The target is the ribonuclease VapC from bacteria.

Target sequence: MKILLDTSVLIAAMVEAHPSHARALTWLKRARQDDVSAYIAAHTLAELYAVLTRLPVQPRISSTTALQLIQENVVSTFEIIASDGDEYKTLLVHLAQQGITGGATYDALIAHTAYRIQVDHLITFNERDFKAVYPDISDQILVP

Starting binder sequence: RWIENGPPKKLSKKEAIAFLKKFLEENKDDPGAKILNQFAEAVLKEVEEGDDFTMFDSRLPVV

Co-folded model of the target and the binder:
């Protein structure tokens, strides 16, 4: 089974204060099972660090703590799928043609990555956002 | 299986609501803050329905 987790699920899994923590943590544990091939987009690494270091919790998550969380929970478990320059050029044409702007650009990048590698599931809490920017992934979306 | 992030912080219900609402107001127009705002909104909802105080856990899981 091929799964790709987005930032929303990974944040919930790594932060106990998140109301959806238990449901998301289940999928982080599932990603480590032998019958699962687990993926993230390379962009998700950068987004995780940015989100963890800005999360409205007290005490704040430091830069070194954020790195440790990502290394121990994500880099150790997931295959990281990079997009090359040509893939970005193709994506920009699609975004412009579909009228996708602002932060939705990154949702489209994640959905395109999941579609390209032919995942069985894109695991996210943001089903509406992904359906809006990439309708072709809709049948693969799984909400925890 | 835990990473310690410092001592836990106890906030009154009013303090936690103000903290989270201030964060949301400051970040509402930031395109990079979608996930942050989703977190803040979700926690704010639980705080509003809960007790007179909120504790932020200082521990972060490692699976």
């Amino acid at each position: 089974m091929k799964i790709l987790l987005d930032t929303s699920v990974l944040i919930a899994a790594m932060v106990e204060a998140h109301p959806s923590h238990a449901r998301a943590l289940t999928w982080l544990k599932r990603a480590r099972q032998d019958d699962v091939s687990a993926y993230i987009a390379a962009h998700t690494l950068a987004e995780l660090y940015a989100v963890l270091t800005r999360l409205p919790v007290q005490p704040r998550i430091s830069s070194t703590t954020a790195l440790q969380l990502i290394q121990e929970n994500v880099v150790s478990t997931f295959e990281i799928i990079a997009s090359d320059g040509d893939e970005y050029k193709t994506l920009l044409v699609h975004l412009a043609q579909q009228g996708i702007t602002g932060g939705a650009t990154y949702d489209a990048l994640i959905a395109h990555t999941a579609y390209r590698i032919q995942v069985d599931h894109l695991i996210t809490f943001n089903e509406r956002d992904f359906k809006a920017v990439y309708p072709d992934i809709s049948d693969q979306i799984l909400v925890p | 299986r835990w990473i310690e992030n410092g001592p836990p912080k106890k906030l009154s219900k009013k303090e936690a609501i103000a903290f989270l609402k201030k964060f949301l107001e400051e970040n509402k127009d930031d395109p990079g803050a979608k996930i942050l705002n989703q977190f803040a909104e979700a926690v704010l909802k639980e705080v509003e329905e809960g007790d007179d105080f909120t504790m932020f856990d200082s521990r972060l899981p490692v699976v």

The structures and the binding effects reported here are plausible, but all of them are computed predictions and none has been measured.

The first mutant carries two mutations, Ile3 to His and Leu60 to Thr. In the starting design, which serves as the first current lead, Ile3 lies on the first strand against Gln68 and Leu69 of the target, and Leu60, on the last strand, rests on the target's Ile61 and Leu69. Ile3 to His with Leu60 to Thr: a worse binder, by prediction. His3 finds no lasting partner on the target, and Thr60 only grazes Glu16. Both mutations replace an apolar side chain with a more polar one beside Leu69, which probably costs apolar contact, though the pair cannot be separated. The starting design remains the lead.

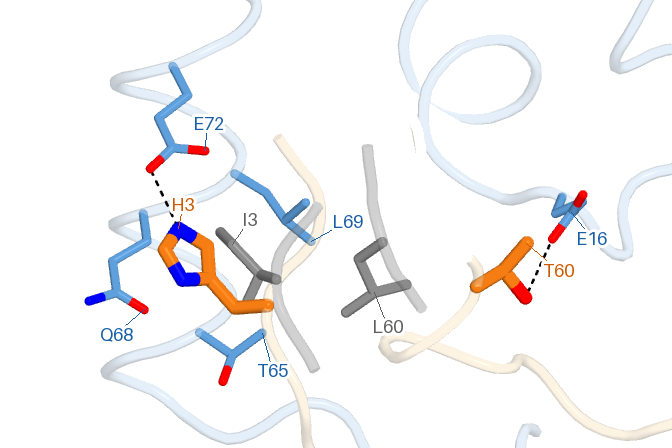
Ile3 to His and Leu60 to Thr, with the old binder laid onto the new pose (old side chains gray, new ones orange, target residues blue), near Glu16, Thr65, Gln68, Leu69 and Glu72 of the target. Dashes in these pictures mark polar contacts in a single prediction; the text goes by what most predictions agree on, which may be fewer bonds.

The next mutant has a single mutation, Pro61 to Tyr, on the last strand. Pro61 sits against the target's Met14 and His21, and its backbone hydrogen-bonds to Asn73. For this variant, the predicted target affinity versus the current lead is higher. Tyr61 keeps the backbone bond to Asn73, adds a backbone-to-backbone bond with Met14, and lies against Met14, Leu25 and Lys29. The larger aromatic side chain likely gains by covering more of this surface. The mutation is carried forward.

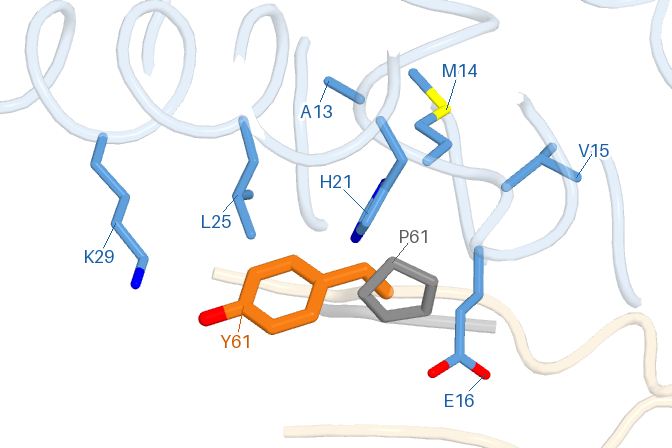
Pro61 to Tyr, with Ala13, Met14, Val15, Glu16, His21, Leu25 and Lys29 of the target.

Two mutations follow together: Trp2 to Tyr on the first strand and Ala42 to Leu on the second helix. In the current lead, Trp2 touches the target's Glu16 and His21, while Ala42 touches Pro19. For the binder carrying both, association with the target is predicted to be favored over the current lead. Tyr2 still covers Glu16 and His21 and now also hydrogen-bonds to His21; Leu42 stays on Pro19. The new polar contact at position 2 may contribute, but this mutant alone does not show which mutation matters. Both are kept in the new lead.

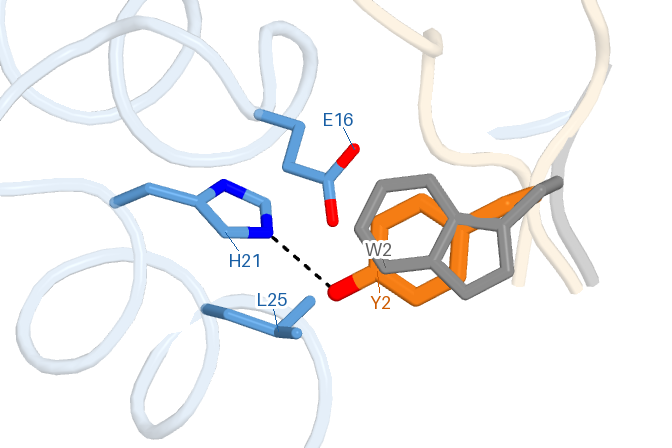
Trp2 to Tyr, with Glu16, His21 and Leu25 of the target.

The next mutant combines Ile35 to Thr, on the second helix, with Val63 to Gln, at the chain's end. Ile35 lies against the target's Thr7, Ser8 and Val51. Val63 touches Leu28 and Arg32, and its backbone hydrogen-bonds to Asn73. The predicted effect of the pair on binding, judged against the current lead, is neutral. Thr35 contacts Thr7, Ile11 and Val51. Gln63 keeps its predecessor's contacts and adds side-chain hydrogen bonds to Arg32 and to the backbone of Asn73. New polar contacts at one site may offset lost apolar bulk at the other, but that remains a guess. The lead is unchanged.

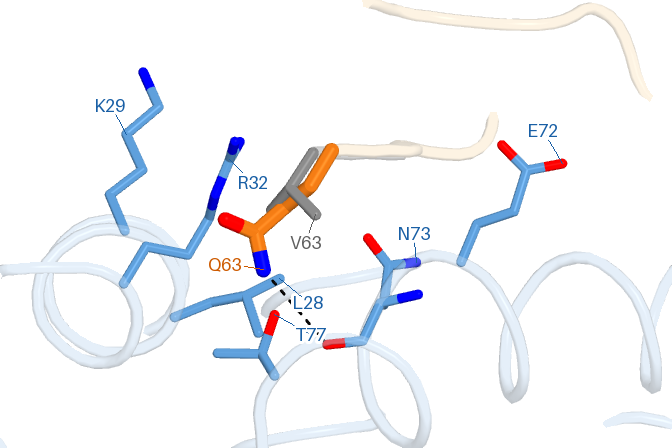
Val63 to Gln, with Leu28, Lys29, Arg32, Glu72, Asn73 and Thr77 of the target.

On the first helix, Phe19 to Tyr is tried alone. Phe19 rests on Pro56 and Gln58 of the target. In this variant, recognition of the target is modelled as equal to that of the current lead. Tyr19 keeps both contacts and adds a hydrogen bond to Gln58, while the binder's Lys9 loses its own bond to that same residue. One polar contact appears to replace another, which fits the lack of change. Phe19 stays in the lead.

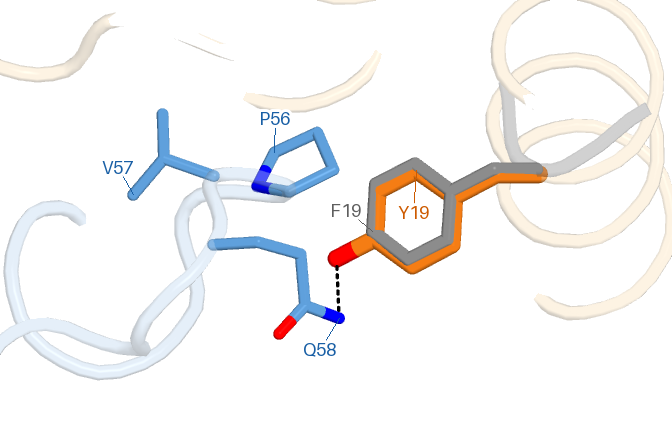
Phe19 to Tyr, with Pro56, Val57 and Gln58 of the target.

The next mutant returns to position 2 with Tyr2 to His. Tyr2 lies against the target's Glu16 and His21 and hydrogen-bonds to His21. Incorporating this mutation is predicted to reduce affinity. His2 contacts and hydrogen-bonds to Glu16 but no longer reaches His21. The smaller ring probably covers less of the target, and the bond to Glu16 does not make up for it. Tyr2 is retained.

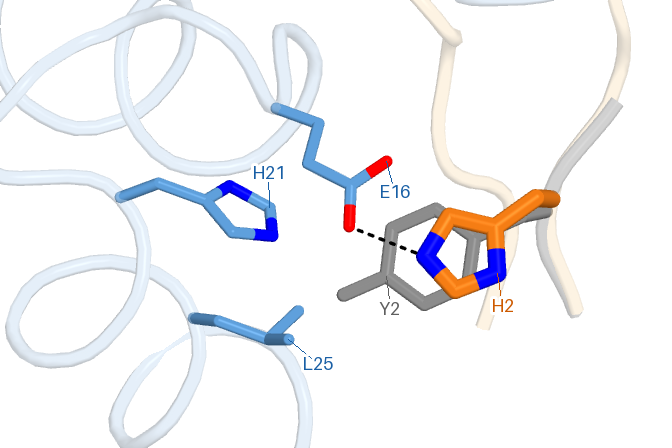
Tyr2 to His, with Glu16, His21 and Leu25 of the target.

Leu42 to Ala then restores the starting residue at position 42, where Leu42 touches the target's Pro19. Leu42 to Ala: no change in predicted binding. Ala42 still meets Pro19, and the only loss is a contact between the binder's Ile35 and Ser8. Because this variant leaves Tyr2 in place without Leu42, it suggests that most of the gain from the earlier pair comes from Trp2 to Tyr. Leu42 nevertheless stays in the lead.

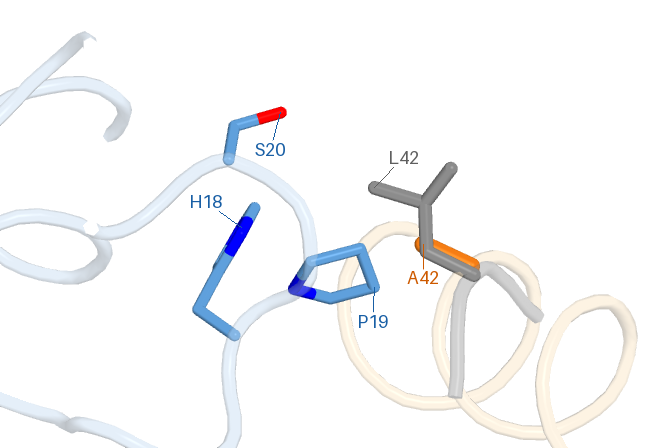
Leu42 to Ala, with His18, Pro19 and Ser20 of the target.

The second helix next receives Ala33 to Tyr and Phe39 to Asn. Ala33 makes only slight contact with the target's Arg54. Phe39 fills a pocket formed by Val15, Ala17, His18, Leu55, Pro56 and Val57. For this variant, the predicted target affinity versus the current lead is much lower. The model places neither new side chain reliably, so contacts cannot explain the result. Swapping a large aromatic ring for a small polar group in a largely apolar pocket is a likely cause, but Tyr33 may also play a part. Neither mutation is kept.

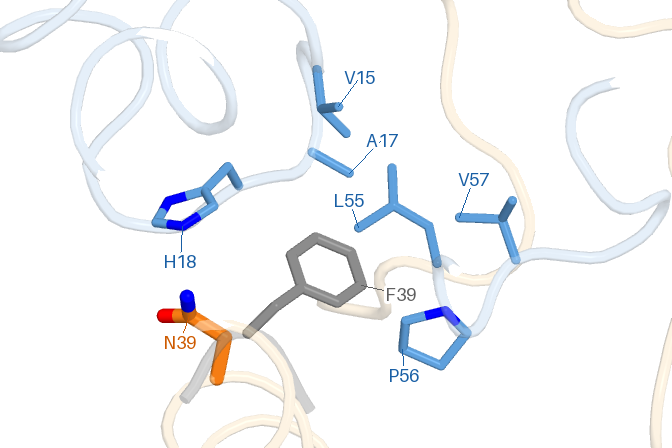
Phe39 to Asn, with Val15, Ala17, His18, Leu55, Pro56 and Val57 of the target.

Phe39 to Glu tests the same position by itself, replacing the ring in that pocket with a charged chain. For the binder carrying Glu39, association with the target is predicted to be strongly disfavored relative to the current lead. Glu39 touches Ile11 and Leu55 and hydrogen-bonds to His18, but leaves most of the pocket uncovered. A negative charge is probably costly among these apolar residues, and the single polar bond does not compensate. Phe39 remains.

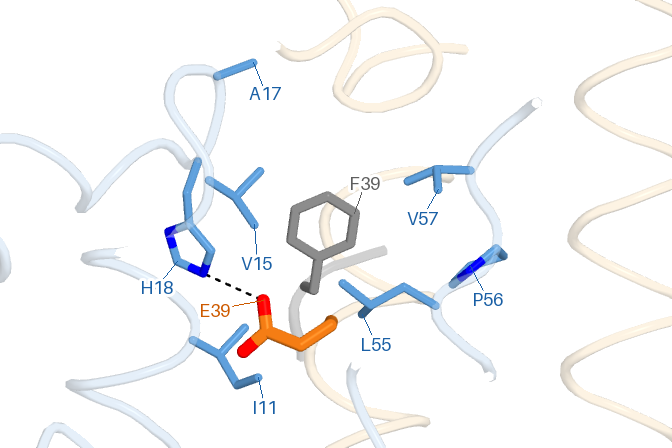
Phe39 to Glu, with Ile11, Val15, Ala17, His18, Leu55, Pro56 and Val57 of the target.

Position 42 is revisited with Leu42 to Gln, again where the side chain meets the target's Pro19. The predicted effect on binding, judged against the current lead, is neutral. Gln42 keeps the contact with Pro19. Ala, Leu and Gln all make this same contact, so the site seems to ask little of the side chain. Leu42 stays.

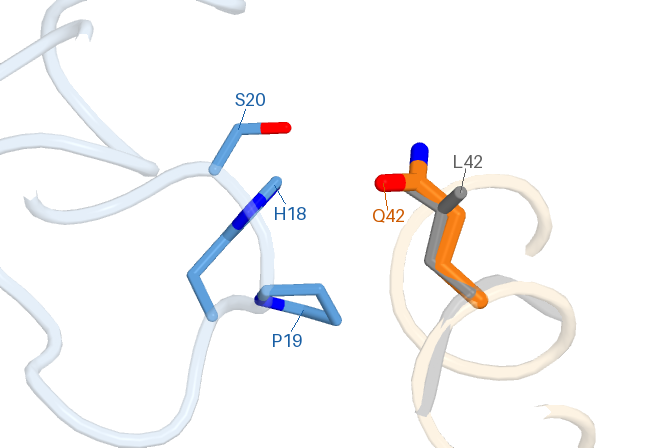
Leu42 to Gln, with His18, Pro19 and Ser20 of the target.

A fourfold mutant brings together Lys9 to Leu, Asp30 to Trp, Phe39 to Trp and Val63 to Gln. In the current lead, Lys9 touches and hydrogen-bonds to the target's Gln58, Asp30 forms a salt bridge with Arg54, Phe39 fills its pocket, and Val63 sits by Leu28 and Arg32 with its backbone bonded to Asn73. In this variant, recognition of the target is predicted to be far poorer than in the current lead. Leu9 keeps contact with Gln58 but not the hydrogen bond. Trp30 lies on Ala50, Val51 and Arg54 without the salt bridge. Trp39 retains most of the pocket and adds Pro19, and Gln63 holds the old contacts of Val63. The lost polar and charged interactions may contribute, but no single mutation can be blamed. The lead stands.

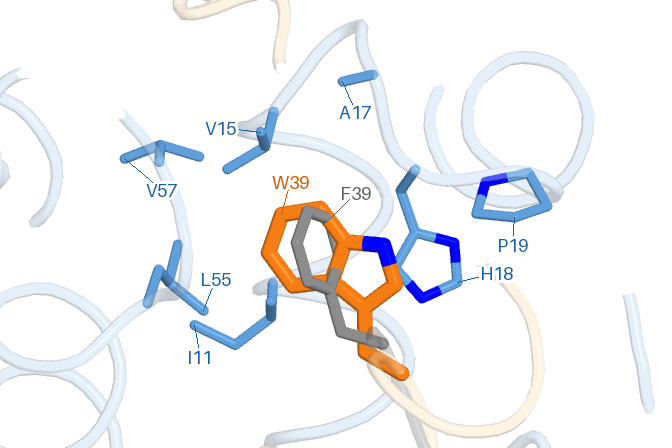
Phe39 to Trp, with Ile11, Val15, Ala17, His18, Pro19, Leu55 and Val57 of the target.

Another fourfold mutant carries Phe19 to Tyr, Leu36 to Ala, Phe39 to Tyr and Val63 to Gln. Phe19 rests on the target's Pro56 and Gln58; Leu36 on Val51, Arg54 and Leu55; Phe39 in its pocket; and Val63 beside Leu28 and Arg32. Incorporating all four is predicted to boost affinity. Tyr19 adds a side-chain hydrogen bond to the backbone of Val57. Ala36 makes only faint contact, and Tyr39 keeps His18, Leu55, Pro56 and Val57 but gives up Val15 and Ala17. Gln63 touches Arg32 and Asn73, with the backbone bond to Asn73 intact. These contacts do not clearly account for the gain, which belongs to the set as a whole. All four mutations enter the lead.

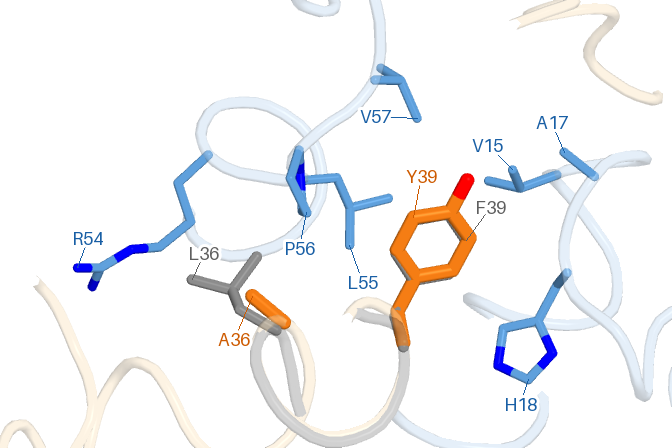
Phe39 to Tyr and Leu36 to Ala, with Val15, Ala17, His18, Arg54, Leu55, Pro56 and Val57 of the target.

Arg1 to Ala removes a charged side chain at the start of the first strand, where Arg1 forms a salt bridge with the target's Glu72. Arg1 to Ala: no change in predicted binding. Ala1 has no stable contact with the target, so the salt bridge seems to add little here, perhaps because it lies at the chain's end. Arg1 stays in the lead.

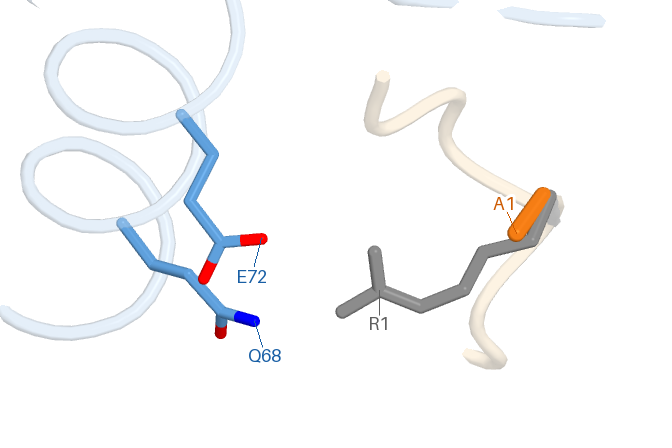
Arg1 to Ala, with Gln68 and Glu72 of the target.

The next mutant pairs Tyr19 to Leu with Ala33 to Glu. Tyr19 touches the target's Pro56 and Gln58 and hydrogen-bonds to the backbone of Val57; Ala33 only brushes Arg54. For this variant, the predicted target affinity versus the current lead is lower. Leu19 keeps Gln58 alone. Glu33 forms a salt bridge with Arg54, but the binder's Asp30 loses its own. The loss of the aromatic ring and its hydrogen bond is a plausible cause, although Glu33 is not tested separately. The lead does not change.

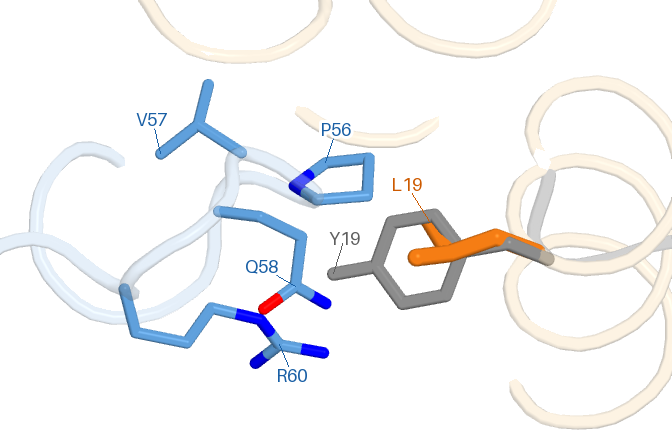
Tyr19 to Leu, with Pro56, Val57, Gln58 and Arg60 of the target.

Phe23 to Met and Tyr61 to Leu are then combined. Phe23, on the first helix, rests on the target's Pro56. Tyr61 covers Met14, Leu25, Leu28 and Lys29, with backbone bonds to Met14 and Asn73. For the binder carrying both, association with the target is predicted to be strongly disfavored relative to the current lead. Met23 still meets Pro56, and Leu61 keeps the backbone bonds, but its side chain touches only Met14. The smaller, non-aromatic residue at position 61 is the likelier source of the loss, though Met23 may share in it. Both original residues stay.

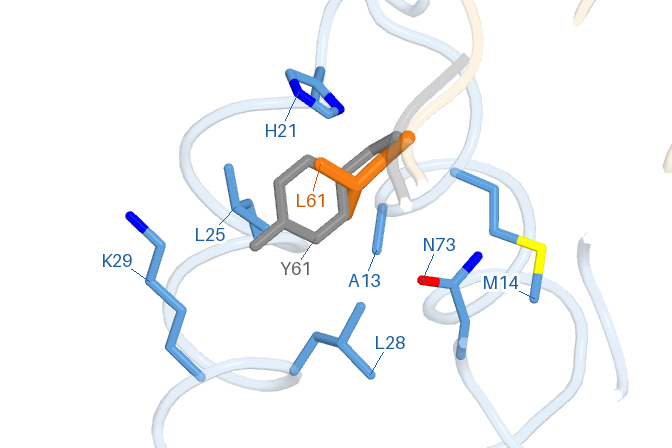
Tyr61 to Leu, with Ala13, Met14, His21, Leu25, Leu28, Lys29 and Asn73 of the target.

Ala33 to Leu and Arg59 to Asn are tested together. Ala33 barely meets the target's Arg54, while Arg59, on the last strand, contacts Glu16, forms a salt bridge with it and shares a backbone-to-backbone hydrogen bond. The predicted effect of the pair on binding, judged against the current lead, is neutral. Leu33 now lies against Arg54, while Asp30 of the binder loses its salt bridge to that residue. Asn59 keeps the backbone bond and replaces the salt bridge with a hydrogen bond to Glu16. Retaining a polar partner for Glu16 may be why little changes. Neither mutation is adopted.

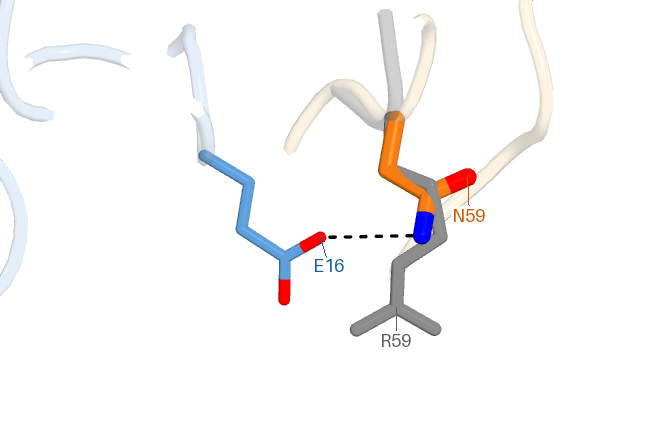
Arg59 to Asn, with Glu16 of the target.

The best design overall is therefore the fourfold mutant with Tyr19, Ala36, Tyr39 and Gln63, which also carries the earlier Tyr2, Leu42 and Tyr61. It is predicted to bind far better than the starting design.

Final binder sequence: RYIENGPPKKLSKKEAIAYLKKFLEENKDDPGAKIANQYAELVLKEVEEGDDFTMFDSRLYVQ

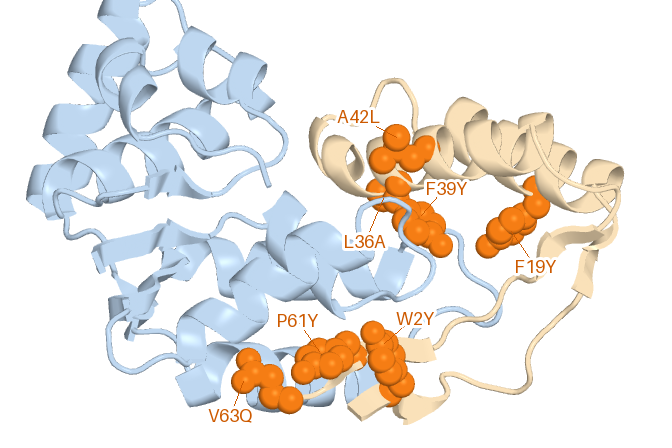
The whole final complex, with the target in pale blue, the binder in pale orange and the side chains that differ from the starting design as orange spheres.

Taken together, the predictions favor a binder that presents aromatic side chains to this target at a few key positions. At position 61, Tyr covers Met14, Leu25, Leu28 and Lys29; it improves on Pro by itself, and the change to Leu, made alongside Phe23 to Met, coincides with a large loss. At position 2, Tyr reaches both Glu16 and His21 and is favored over His, and apparently over Trp. Position 39 wants an aromatic ring of moderate size against His18, Leu55, Pro56 and Val57. Phe serves well and Tyr is accepted within a favorable set, whereas Glu alone is strongly disfavored. Asn and Trp appear only in much weaker combinations, so their own effects are less certain. At position 19, Phe and Tyr are equivalent when compared directly, and Leu looks poorer, though it is tested only with Glu33.

Positions 3 and 60 appear to need apolar side chains near Leu69, since polar replacements at both weaken the predicted binding. Other sites are more forgiving. Position 42 accepts Ala, Leu or Gln against Pro19, and position 1 does not need its charge. Leu33 with Asn59 is tolerated, as is Thr35 with Gln63. The salt bridges from Lys34 to Asp107 and Asp129 are part of the final interface, but their importance is untested. The predictions advise most clearly against placing a negative charge in the pocket around position 39, and they give little reason to expect that one new hydrogen bond or salt bridge will repay the loss of a well-placed aromatic ring.